Mutating a nanobody against a Sphingomonas antidote protein

The starting design was a 119-residue nanobody modelled against an addiction module antidote protein from Sphingomonas. Its three binding loops, the CDRs, lay mainly against the target's helices, while its framework covered a stretch near the target's N terminus. Nothing was measured in the laboratory: all structures and outcomes were computed.

Target sequence: MAIPTTPFDAAKYLTDAESQLELLNEALDTKSAPVVVHAIRTIVRARGIAEPTTKLDIDPTALSEVVAEGPDPTIAATLAVLHGLGFELQARIKSKAT

Starting nanobody, numbered sequentially rather than by an antibody scheme: EVQLVESGGGLVQPGGSLRLSCAASGRDLDVFMMGWFRQAPGQEREFVALIRIRSDKTDYSDSAKGRFTISRDNAKNTVYLQMNSLKPEDTGVYFCAATVFDPESLDYWGQGTQVTVSS

Predicted structure:
Amino acid sequence: MAIPTTPFDAAKYLTDAESQLELLNEALDTKSAPVVVHAIRTIVRARGIAEPTTKLDIDPTALSEVVAEGPDPTIAATLAVLHGLGFELQARIKSKAT
Amino acid sequence: EVQLVESGGGLVQPGGSLRLSCAASGRDLDVFMMGWFRQAPGQEREFVALIRIRSDKTDYSDSAKGRFTISRDNAKNTVYLQMNSLKPEDTGVYFCAATVFDPESLDYWGQGTQVTVSS
């Protein structure tokens, strides 16, 4: 029996900031907190792969909260992680699909 | 729930061509990117090609560049790998992979399809 030993990890293939932003924005468009948290965790892993020696400017408590497999990180921790990754959230007025 | 189904593998002579396809299916499926990996006996899976669904941006491994082309159906979560100038070292099981916006997991694998390039 052949058991897959190397799982696909999207982080290995999203090592540039532009690709990471694309994942984040598309995840945000789903309106699903679990999906957004998965995307942020993937981006954190991708930064570690791209820049293994660079320390992120992120409060360690906030980072730990976001990468833990708990149900939901706080908004405070999430914003701290996104800021440390170099991202900002902005609100826009919802548009209607035509 | 999310399923990836590969097809198009087979036996081909060196220098020949094959076209693999992979269809992603699932309820309310929203795919970020899809791609192909391959595994020769006794080896780790290695990256072959990826495509980002909305932007059509592609990435290829060095071994695939110039010989393989990844593409997608314009309306479906289906991707293709056109493999030209096949070599015996291309032999292996080719796996479809997908990054999907799903609450349970982002990353999914297919079952694999065998490609054999016999000299």

The framework gathered around the target's aromatic Phe8 and Tyr13. CDR2 faced the target's acidic Glu22 and Glu26, CDR1 rested beside them, and CDR3 reached across to its Val35 and His38. Each round mutated the parent, meaning the best nanobody so far.

Round 1 tried R52L+R54K in CDR2. Arg52 had hydrogen-bonded to the target's Ser19 and Tyr13 backbone and formed a salt bridge with its Glu22, while Arg54 paired with its Glu26. Relative to the parent, the variant was predicted to bind worse. Both replacements still touched the target but lost those polar bonds, which probably explained the decline.

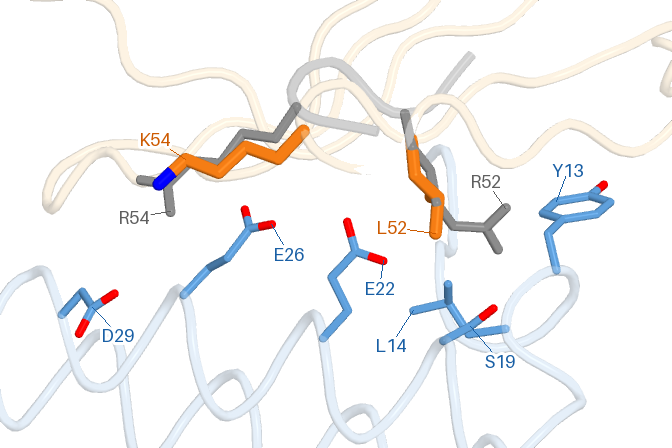
R52L+R54K near target Tyr13, Ser19, Glu22 and Glu26, with old side chains gray, new ones orange and target residues blue. Dashes in these pictures mark polar contacts in a single prediction; the description keeps to bonds found in a majority of the models.

Round 2 tried F32L+D107R. Phe32 in CDR1 had nestled among the target's Leu14, Glu22, Leu23 and Glu26, and Asp107 in CDR3 lay against its Phe8, near Asp9. The variant's predicted engagement faded sharply. It could not be placed reliably on the target, and neither mutation could be blamed alone.

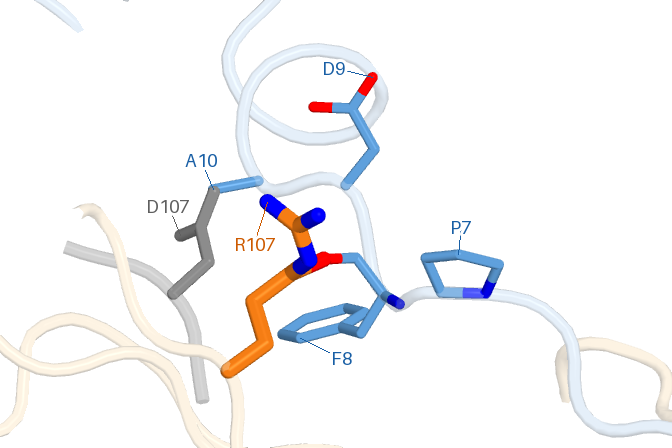
D107R beside target Pro7, Phe8, Asp9 and Ala10.

Round 3 changed the same Phe32 by itself, with F32S. In the model, this appeared to compromise binding severely. Again no dependable arrangement emerged, suggesting that a small polar side chain could not replace a ring covering the target's leucines.

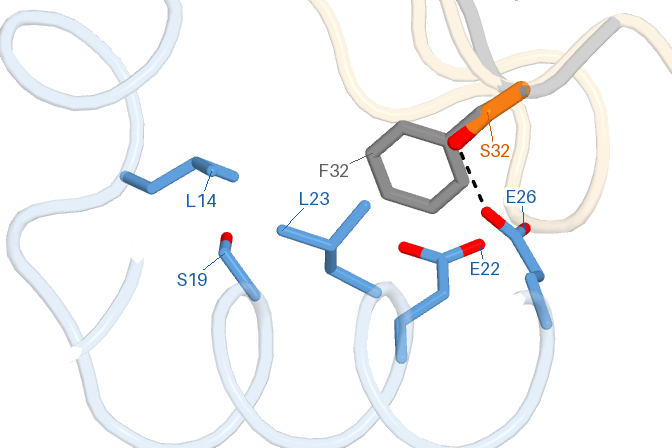
F32S among target Leu14, Glu22, Leu23 and Glu26.

Round 4 tried D107L, removing the negative charge near the target's Asp9. It amounted to a predicted downgrade in binding. Leu107 still touched target Phe8, but framework Phe37 lost contact with target Tyr13. The aspartate may have contributed more than the apparent repulsion cost.

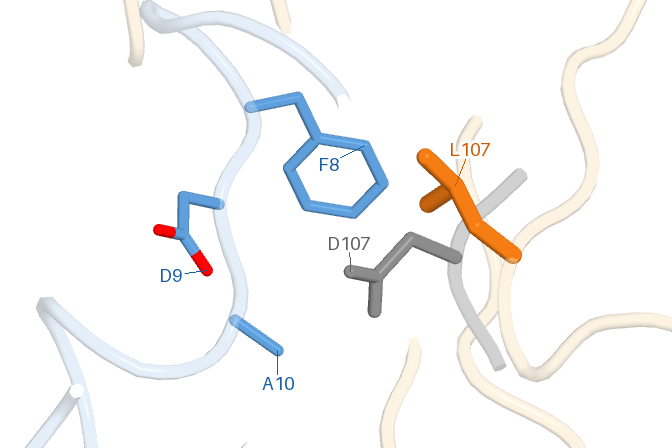
D107L beside target Phe8, Asp9 and Ala10.

Round 5 tried F101L in CDR3, where Phe101 had rested on the target's Leu23, Glu26, Ala27, Thr30 and Val35. Compared with the parent, this design was expected to bind better, and it became the new parent. Leu101 retained only target Glu26, Thr30 and Val35 as partners. A smaller hydrophobic side chain perhaps fitted between the helices more comfortably despite touching less.

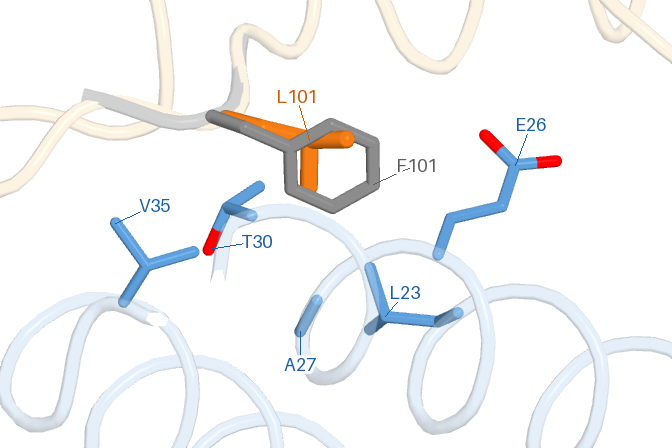
F101L among target Leu23, Glu26, Ala27, Thr30 and Val35.

Round 6 tried R54Y+P103Y. In the new parent, Arg54 formed salt bridges with the target's Glu26 and Asp29, and Pro103 in CDR3 leaned on its Pro34 and Val35. Modelled engagement fell steeply. Tyr54 touched target Glu26 without any charge pairing, Tyr103 kept only target Pro34, and the nanobody's Arg52 also lost its salt bridge. Poorer charge matching was a plausible cause, though the mutations were not separated.

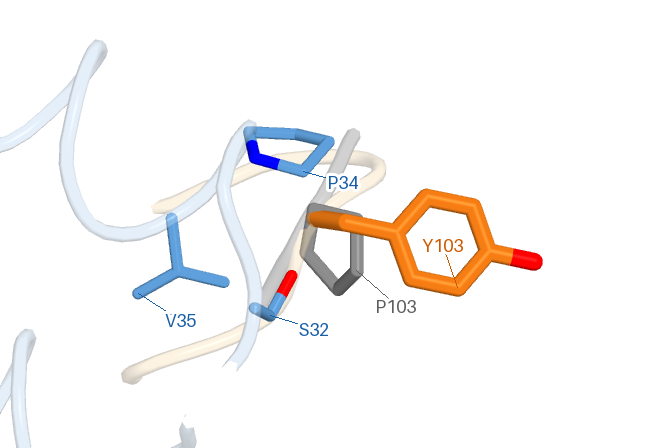
P103Y near target Ser32, Pro34 and Val35.

Round 7 tried M33W+P103I, changing that proline along with CDR1's Met33, which had touched the target's Phe8, Ala10 and Leu14. By the calculation, binding appeared badly compromised. No trustworthy complex was available to explain why, although tryptophan may have been too bulky for the methionine's space.

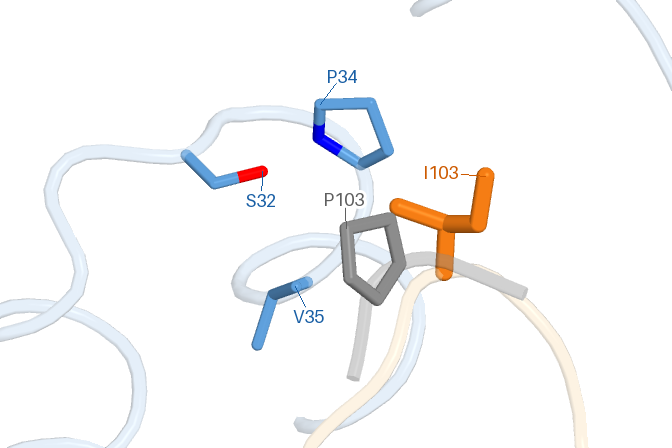
P103I near target Ser32, Pro34 and Val35.

Round 8 tried L101E, replacing the leucine that lay against the target's Glu26, Thr30 and Val35. This was a large downgrade in predicted binding. The model found no convincing placement, probably because a negative charge suited neither the nonpolar surface nor the neighboring target glutamate.

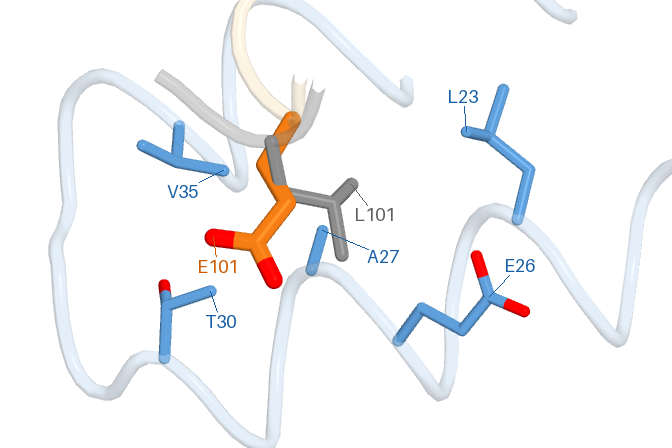
L101E among target Leu23, Glu26, Thr30 and Val35.

Round 9 tried R54K alone, at the arginine paired with the target's Glu26 and Asp29. Relative to the parent, binding was predicted to be worse. Lys54 touched target Glu26 but formed no salt bridge, and the nanobody's Leu101 slipped off target Thr30 and Val35. Positive charge alone seemed insufficient, perhaps because arginine's longer reach and broad tip were needed to span the acids.

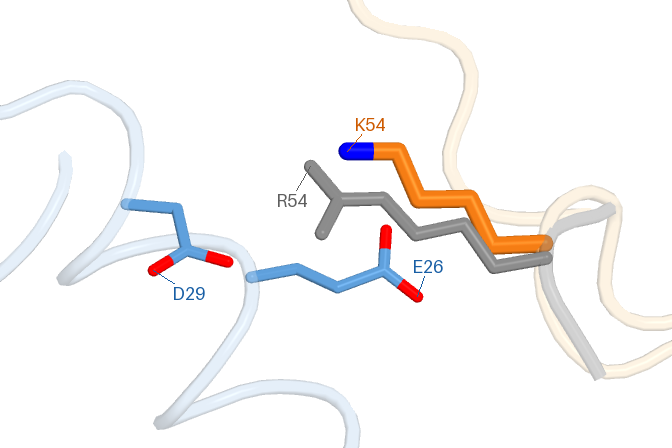
R54K facing target Glu26 and Asp29.

Round 10 tried P103H, at the proline resting on the target's Pro34 and Val35. The variant's predicted engagement remained about steady, and the parent was kept. His103 touched only target Pro34, while the nanobody's Arg52 gained contact with target Ser19. Proline itself therefore seemed dispensable here.

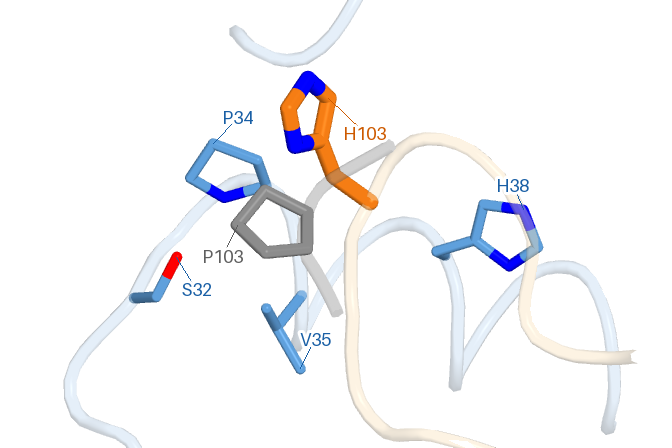
P103H near target Pro34, Val35 and His38.

Round 11 tried R54G+D102Y. Arg54 had held the target's Glu26 and Asp29, whereas Asp102 in CDR3 only grazed its Val35 and His38. In the model, the pair appeared to compromise binding greatly. Gly54 scarcely reached target Glu26, Tyr102 found no stable partner, and CDR3 lost some packing. New polar contacts elsewhere apparently could not offset these losses.

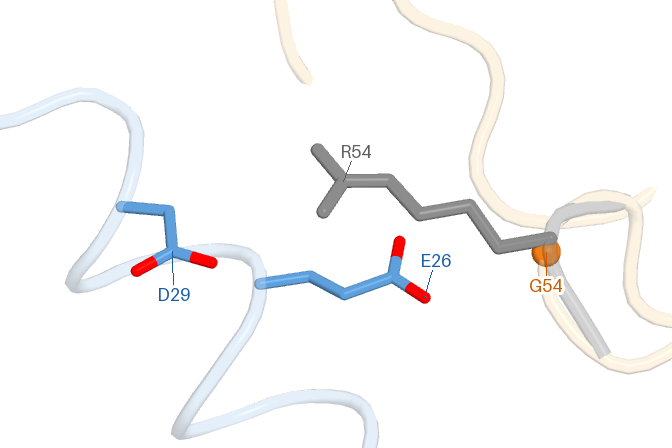
R54G facing target Glu26 and Asp29.

Round 12 tried R54K+E104D, changing the same bridging arginine and CDR3's Glu104, which had no lasting target contact. The result was a computed downgrade in binding. Asp104 was equally unengaged, and the contact changes repeated those of R54K alone, pointing to the lysine as the likely cause.

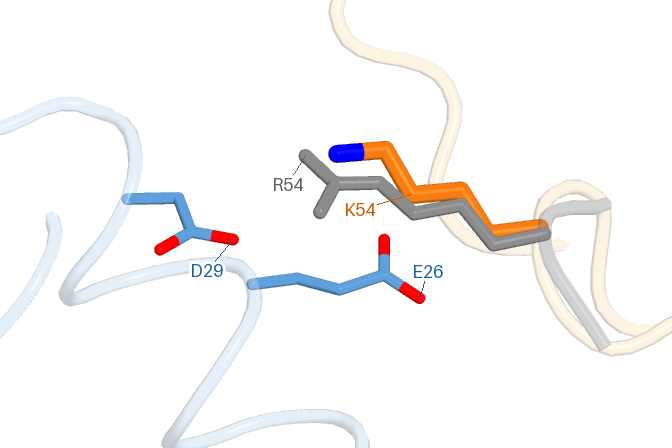
R54K beside target Glu26 and Asp29.

Round 13 tried A98D, at a CDR3 alanine that just brushed the target's Phe8. Against the parent, it was expected to bind far worse. Asp98 made no consistent contact, and the nanobody's Leu106 parted from target His38. These modest changes did not explain so large a drop, though a charge at the loop's base might have disturbed its shape.

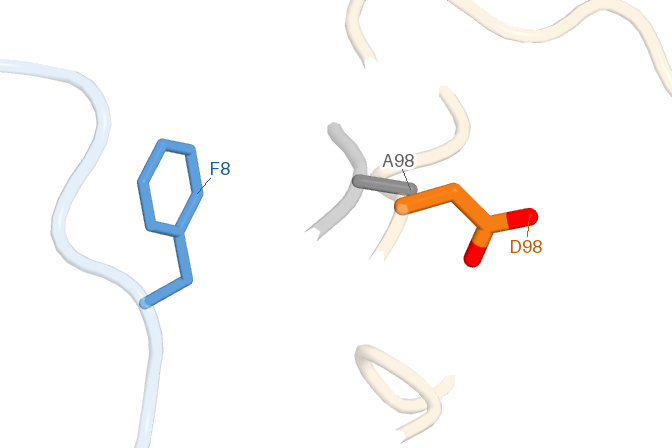
A98D near target Phe8.

Round 14 tried S55E+D107N. Ser55 in CDR2 had lightly touched the target's Glu22, and Asp107 sat against its Phe8, near Asp9. The variant's modelled engagement faded. Asn107 gained a hydrogen bond to the target's Phe8 backbone, but Glu55 brought negative charge close to target Glu22 and Glu26. That repulsion, the loss of the aspartate, or both could have been responsible.

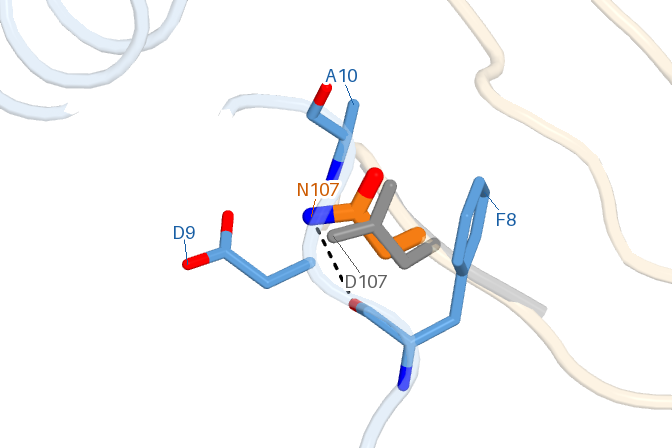
D107N beside target Phe8, Asp9 and Ala10.

Round 15 tried R54Y+S55N, at the arginine bridging the target's Glu26 and Asp29 and the serine skimming its Glu22. By the calculation, binding appeared to suffer heavily. Tyr54 shifted onto target Glu22, Asn55 had no regular partner, and Arg52 lost its salt bridge. As in the earlier Tyr54 variant, the loss of CDR2's charge pairs was the likely problem.

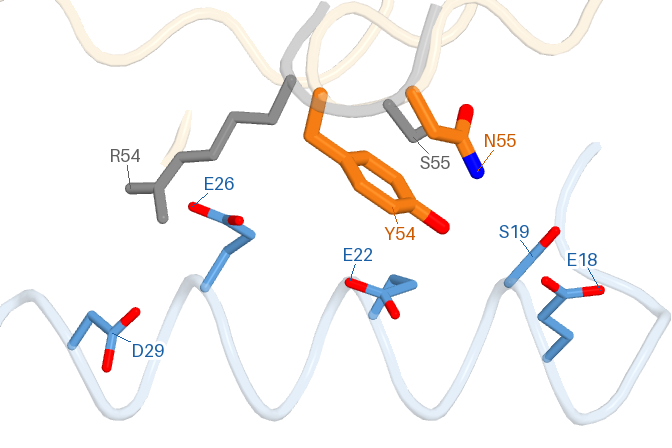
R54Y+S55N near target Glu22, Glu26 and Asp29.

Round 16 tried D102S+S105G in CDR3. Asp102 had only brushed the target's Val35 and His38, and Ser105 had no persistent contact. The pair was an upgrade to predicted binding and was carried forward. Ser102 kept the same faint contacts, Gly105 grazed target His38, and Arg52 settled against target Ser19. The contacts explained little; removing a charge or freeing the backbone may have helped the loop sit, but neither mutation was tested alone.

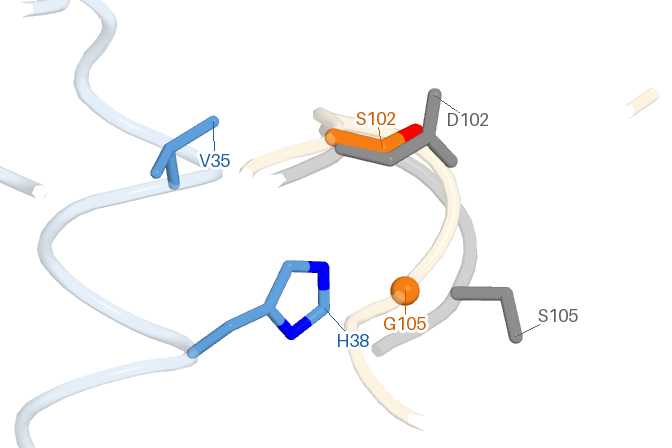
D102S+S105G near target Val35 and His38.

The best design overall carried F101L+D102S+S105G, all in CDR3. It was predicted to bind far better than the start, with moderate confidence in its modelled interface.

Final sequence: EVQLVESGGGLVQPGGSLRLSCAASGRDLDVFMMGWFRQAPGQEREFVALIRIRSDKTDYSDSAKGRFTISRDNAKNTVYLQMNSLKPEDTGVYFCAATVLSPEGLDYWGQGTQVTVSS

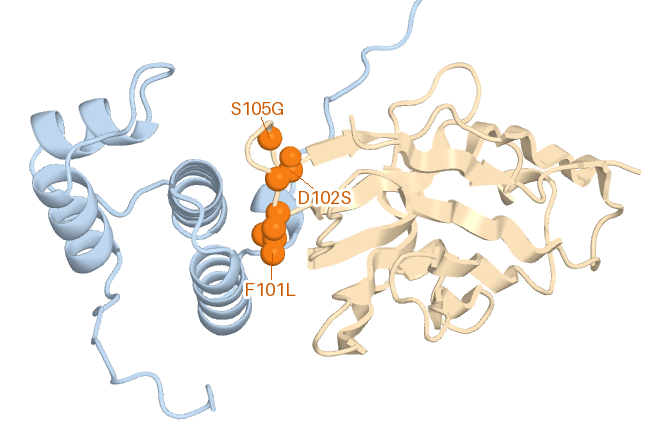
The whole final complex, with the target pale blue, the nanobody pale orange and the side chains of F101L+D102S+S105G as orange spheres.

The predictions favored a binder that met this target's acidic helix with arginines: Arg52 for target Glu22, and Arg54 for target Glu26 and Asp29. They also favored hydrophobic cover nearby, with Phe32 over target Leu14 and Leu23, and leucine in preference to phenylalanine at position 101. The nanobody's Met33 remained against target Ala10 and Leu14, and its Phe37, Phe47, Leu50 and Trp109 surrounded target Phe8 and Tyr13, although those framework positions were never varied. Asp107 was worth keeping, and in the final model it reached the target's Ala10 backbone and formed a salt bridge with its Arg45.

Elsewhere in CDR3, the predictions favored small, uncharged residues at 102 and 105 as a pair, and tolerated histidine at 103. They argued against replacing Arg54, even with lysine, against serine at 32, and against acidic side chains at 98, 101 and possibly 55.